# Reshaping a nanobody against a MarR-family protein

The target was a MarR-family transcriptional regulator/GNAT acetyltransferase from *Sandaracinus amylolyticus*, possibly just one domain of it.

Target sequence: MTTSTTTVPTGERDALRLRASLQRVVRLSGALEPDRTACGLDLSPSHAHALMLLASAPERSLAPRDLAGALGLDKSSATRLVQRMTDAGHLEAARDAENARFVRLALTAKGARAARTVERASLERHARLVAAIPRRERARVLGAIEILAEAMAAVPPGGEG

Starting nanobody, numbered sequentially rather than by an antibody scheme: QVQLVETGGGLVQPGGSLRLSCAASGFIFFEYYIGWARQVPGKGLEWVSYISLFGLQRYQDSVKGRFTISRDNAKSTVYLQMNSLKPEDTAVYYCATFLPVNRGRILYMSWGQGTQVTVSS

Every structure and effect on binding described here came from computation, not experiment.

## CDR3 and its neighbors

The first step swapped Val101→Leu and Arg103→Tyr in the binder's CDR3, and predicted affinity increased. The starting design had no reliable pose. Now Leu101 rested on the target's Gly69 and Ala70, while Tyr103 lay against target Pro156 and Pro157 and formed a backbone hydrogen bond with Ala153. Both side chains plausibly suited these nonpolar patches, though neither was tested alone. The variant became the parent sequence, the base for further swaps.

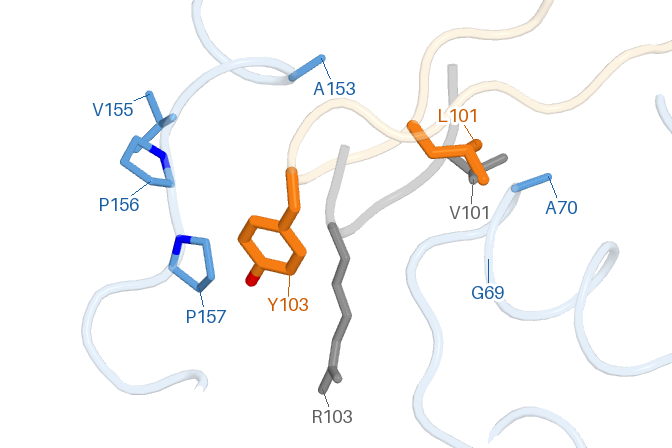
Val101→Leu and Arg103→Tyr near target Gly69, Ala70, Ala153, Pro156 and Pro157, with old side chains gray, new ones orange and target residues blue. Dashes in these pictures mark polar contacts in a single prediction; the discussion ignores those that don't recur across predictions.

When the binder took on Asn102→Arg next door, its modelled engagement was enhanced, and the swap was kept. Asparagine had grazed the target's Met152 and Ala153, and arginine grazed Gly72 and Ala153. Such faint contacts did not explain the gain.

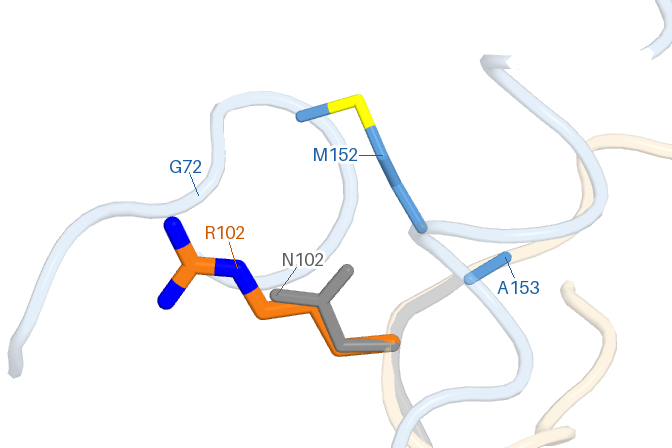
Asn102→Arg beside target Gly72, Met152 and Ala153.

With Phe54→Trp in CDR2 and Tyr103→Leu in CDR3, the binder's expected affinity fell, so both were dropped. Tryptophan added target Gly143 to the existing Leu142 and Glu146 contacts. Leu103 kept its backbone bond and its contact with target Pro156, but ceded Pro157 to binder Arg102. Binder Gly104 also lost its backbone bond to target Ala153. The aromatic ring may have seated this loop better, although Trp54 could also have been responsible.

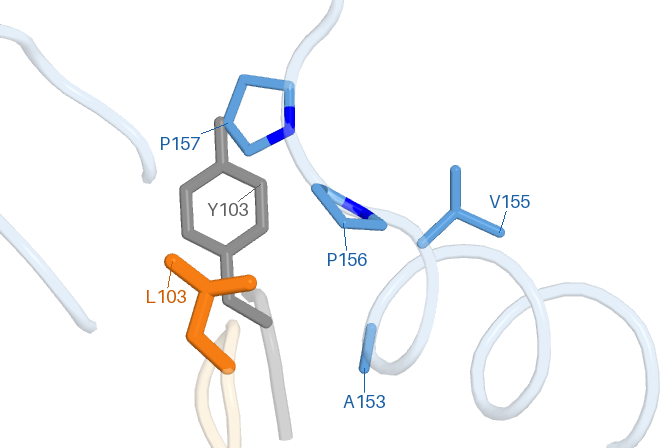
Tyr103→Leu beside target Ala153, Pro156 and Pro157.

Next came Leu107→Asn in CDR3, and predicted affinity decreased sharply relative to the parent sequence. Leucine had packed against the target's Asp66, whereas the asparagine variant had no dependable pose and was discarded. Even beside an acidic residue, this position seemed to need nonpolar bulk.

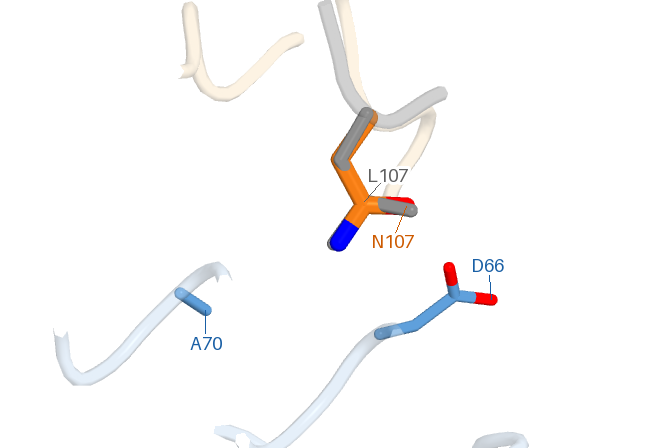
Leu107→Asn near target Asp66 and Ala70.

Giving the binder Arg102→Tyr impaired its computed engagement, so arginine stayed. Tyrosine traded light contacts with target Gly72 and Ala153 for packing on Pro157, and binder Gly104 again lost its bond to Ala153. Twice now, residue 102 reaching Pro157 had coincided with that loss, suggesting an unfavorable shift of the loop.

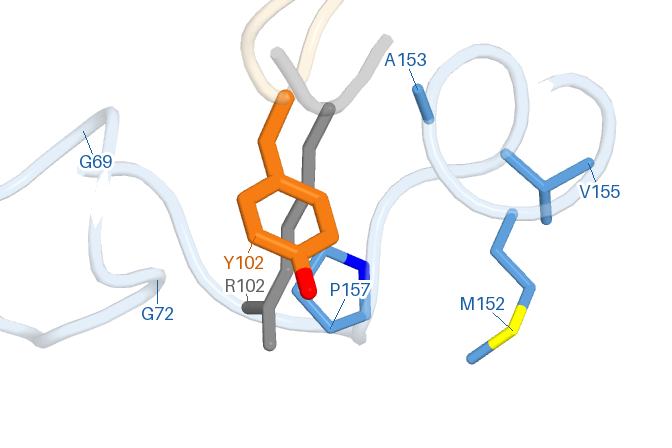
Arg102→Tyr among target Gly72, Ala153 and Pro157.

## Around the target's Glu146 and Glu150

With Tyr50→Lys in CDR2, the binder's expected affinity rose, and lysine joined the parent sequence. A hydrogen bond to the target's Glu150 became a salt bridge, a likely source of the gain in this setting. Elsewhere, binder Glu31 settled against target His49, while binder Ser52 and Phe54 lost packing on target Glu146 and Leu142, respectively.

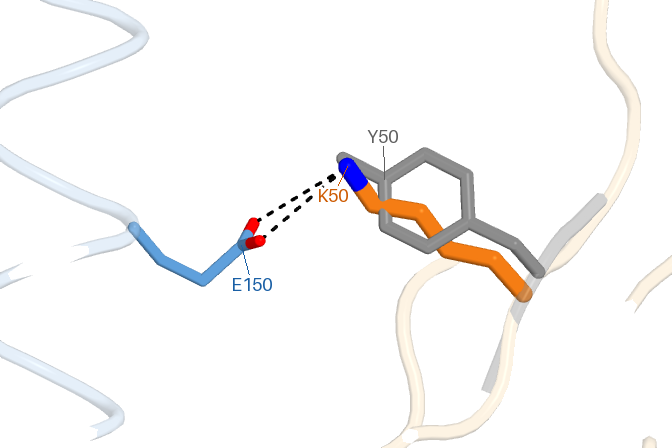
Tyr50→Lys beside target Glu150.

The following step made Tyr33→Arg in CDR1, and predicted affinity decreased steeply. Tyrosine had both hydrogen-bonded to and packed against target Glu150. Arginine formed a salt bridge there, but binder Lys50 lost its own, and binder Glu31 lost its packing on target His49. The two positive side chains may have competed for one carboxylate, with the ring's packing sacrificed as well. Tyr33 was retained.

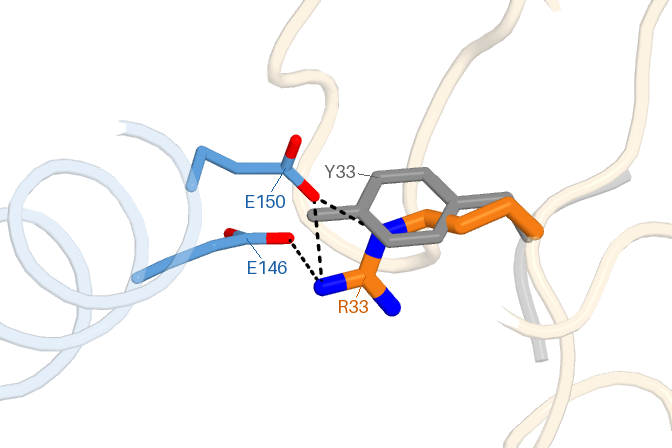
Tyr33→Arg near target Glu146 and Glu150.

When the binder took on Leu53→Ile in CDR2, its modelled engagement weakened, and the swap was set aside. Leucine had only brushed target Glu146, and isoleucine made no lasting contact. Binder Phe54 regained target Leu142, but binder Glu31 and Arg102 lost packing on target His49 and Gly72. Branching next to the backbone may have nudged the whole pose.

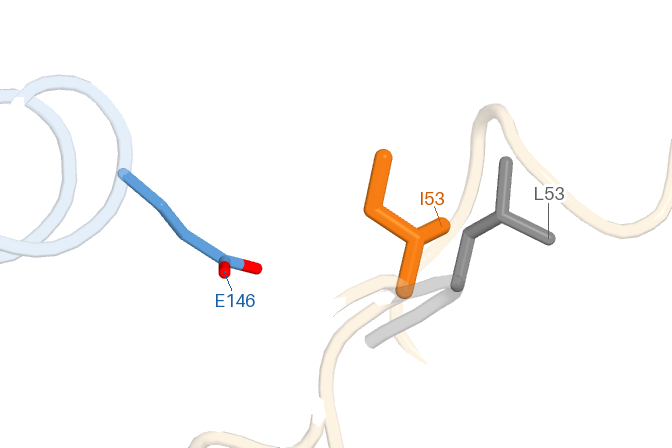
Leu53→Ile near target Glu146.

With Leu56→Ile, also in CDR2, expected affinity fell, so leucine remained. It had spanned the target's Glu146, Ile147 and Glu150, whereas isoleucine reached only Glu146. Binder Phe54 recovered target Leu142, but the Lys50 salt bridge disappeared, as did Glu31's contacts with target His49. Leucine's shape apparently fitted this helix face better than its isomer's.

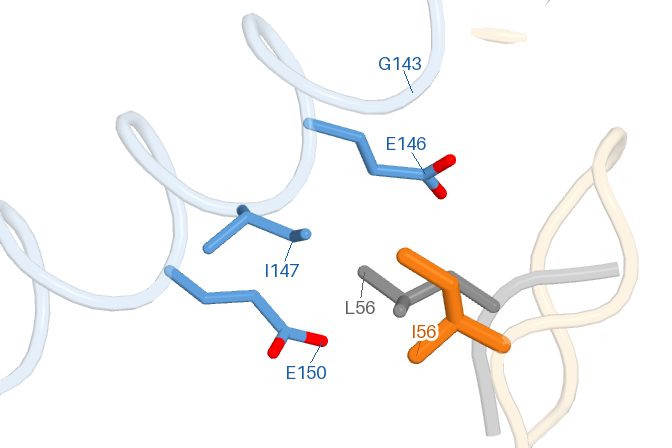
Leu56→Ile against target Glu146, Ile147 and Glu150.

One step combined Leu53→Asn and Phe54→Ser in CDR2 with Pro100→Leu in CDR3, and predicted affinity increased. Asn53 skimmed target Glu146 much as leucine had. Ser54 replaced ring packing on that glutamate with hydrogen bonds from both backbone and side chain. Leu100 packed against target Glu150 and Ala153, which proline had hardly reached.

All three were carried forward, although binder Lys50 lost its salt bridge and Glu31 its packing on target His49. The new bonds and fuller packing could both have helped, but their shares could not be separated.

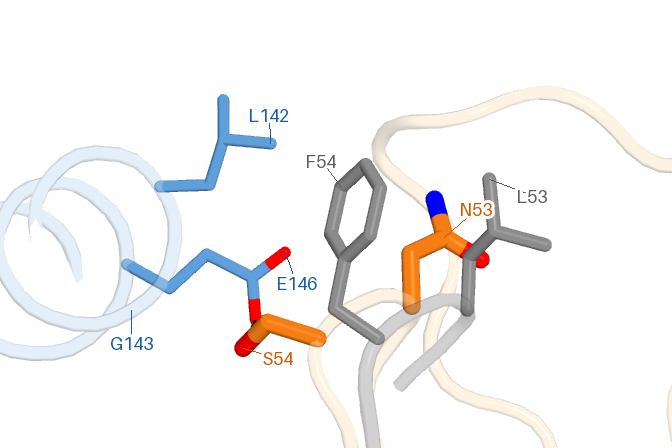
Phe54→Ser and Leu53→Asn near target Leu142, Gly143 and Glu146.

## Across the three loops

When the binder took on Tyr32→His in CDR1, Lys50→Tyr in CDR2 and Gly104→Arg in CDR3, its computed engagement was impaired, and none was kept. Tyr32 had packed on the target's Leu53 and Ser56 and hydrogen-bonded to the serine, which histidine merely grazed. Tyr50 bonded to and packed on target Glu150, which binder Leu56 also regained. Arg104 kept the backbone bond to target Ala153 and added packing on Ala154. Losing Tyr32's contacts was a plausible cause, though unproven.

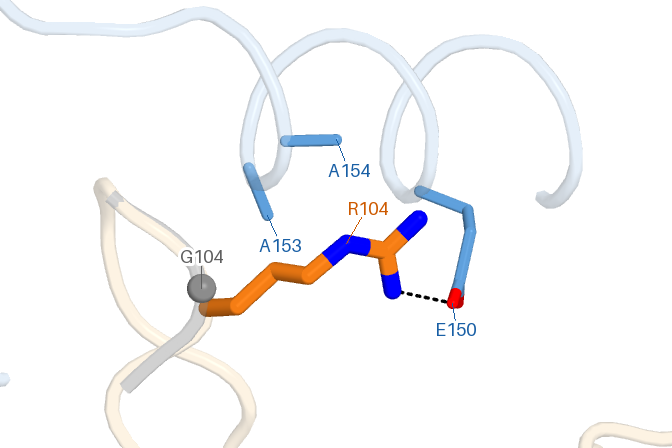
Gly104→Arg near target Glu150, Ala153 and Ala154.

With Lys50→Tyr alone, expected affinity held about steady, and the parent sequence kept lysine. Lys50 no longer had a stable contact. Tyrosine restored a hydrogen bond to target Glu150, but binder Tyr33 lost its own, and binder Leu56 and Leu101 lost packing on target Glu146 and Ala70. Lysine's earlier advantage thus seemed to depend on its surroundings, and the preceding decline more likely came from position 32 or 104.

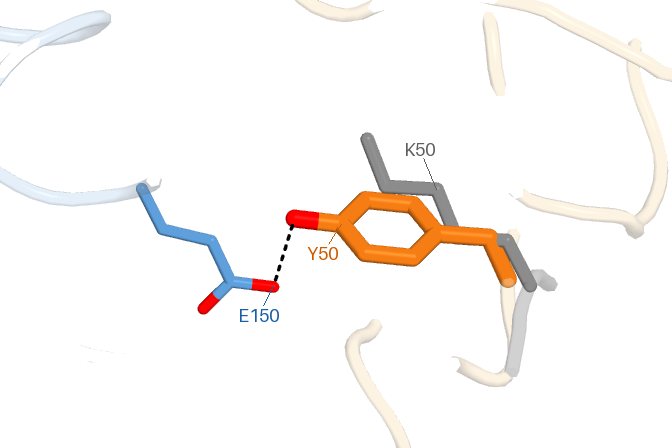
Lys50→Tyr beside target Glu150.

Pairing Leu101→Pro with Ser110→Lys in CDR3 decreased predicted affinity greatly, and both were rejected. Leu101 had covered target Gly69 and Ala70, while Ser110 had lightly met target Pro58. The variant had no credible pose. Proline may have distorted the loop, but the lysine's effect was not isolated.

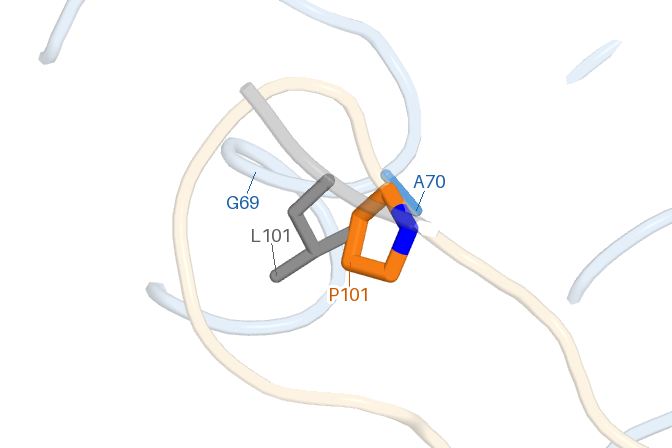
Leu101→Pro near target Gly69 and Ala70.

When the binder took on Phe30→Arg in CDR1 and Arg58→Gln in CDR2, its modelled engagement was severely impaired, so the parent sequence stood. Neither residue at position 30 made steady contact with the target. Arg58 had packed on target Glu150 and formed a salt bridge with it, while glutamine offered only a hydrogen bond. The lost charge pair was the likelier cause, though position 30 could have acted indirectly.

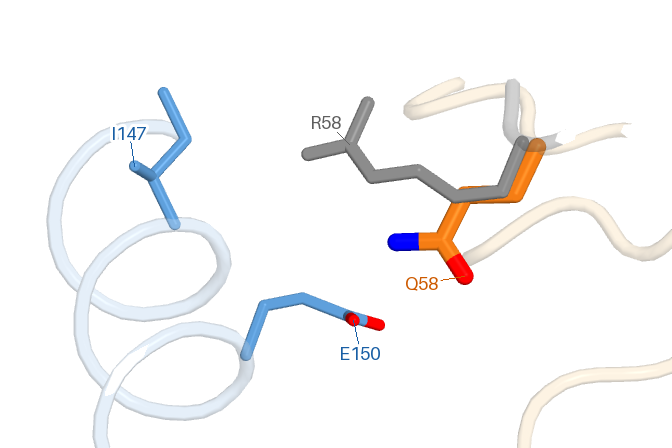
Arg58→Gln near target Ile147 and Glu150.

With Arg58→Tyr in CDR2 plus Leu101→Glu and Gly104→Glu in CDR3, expected affinity fell a long way, and the set was discarded. Tyr58 packed on target Glu150 without a salt bridge, although binder Lys50 recovered one. Glu101 still touched target Gly69 but exchanged packing on Ala70 for a hydrogen bond to its backbone. Glu104 kept the bond to target Ala153 and added packing on Ala154. Removing a positive charge and adding two negative ones plausibly suited this acidic and nonpolar surface poorly.

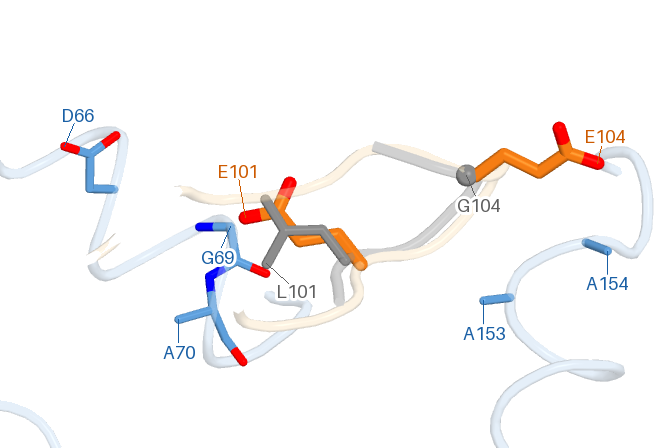
Leu101→Glu and Gly104→Glu near target Asp66, Gly69, Ala70, Ala153 and Ala154.

## What this target wants

The best design carried Tyr50→Lys, Leu53→Asn, Phe54→Ser, Pro100→Leu, Val101→Leu, Asn102→Arg and Arg103→Tyr. Its predicted binding was far better than that of the starting nanobody, with moderate confidence in the interface.

Final sequence: QVQLVETGGGLVQPGGSLRLSCAASGFIFFEYYIGWARQVPGKGLEWVSKISNSGLQRYQDSVKGRFTISRDNAKSTVYLQMNSLKPEDTAVYYCATFLLLRYGRILYMSWGQGTQVTVSS

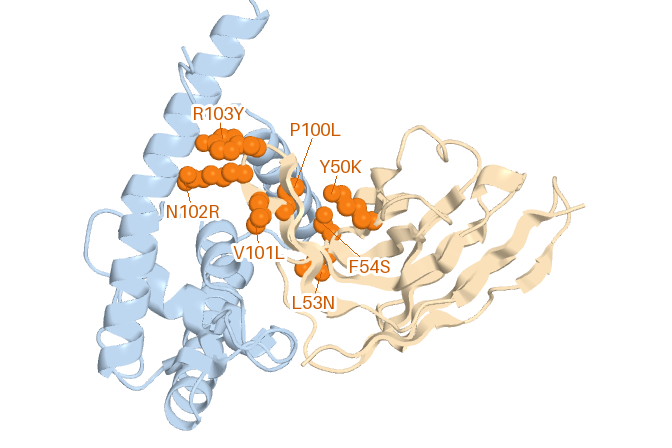
The whole final complex, with the target pale blue, the binder pale orange and side chains that differ from the start as orange spheres.

In CDR3, the predictions favored nonpolar packing: binder Leu100 on target Glu150 and Ala153, Leu101 on Gly69 and Ala70, Leu107 on Asp66, and Tyr103 on Pro156 and Pro157. They also favored binder Arg102, which ended up against target Gly72, and backbone bonds from binder Tyr103 and Gly104 to target Ala153.

The target's acidic helix was best matched by mixed chemistry: binder Arg58 and Tyr33 at Glu150, small hydroxyl side chains at 52 and 54 bonding to Glu146, and Leu56 over Glu146 and Ile147. Binder position 50 ultimately accepted lysine or tyrosine. In CDR1, binder Tyr32 held the target's Leu53 and Ser56.

The predictions argued against asparagine at binder position 107, arginine at 33, tyrosine at 102, and isoleucine at 53 or 56. Replacing Tyr32, Arg58, Leu101, Tyr103 or Gly104 also looked risky, although that evidence came only from combined swaps.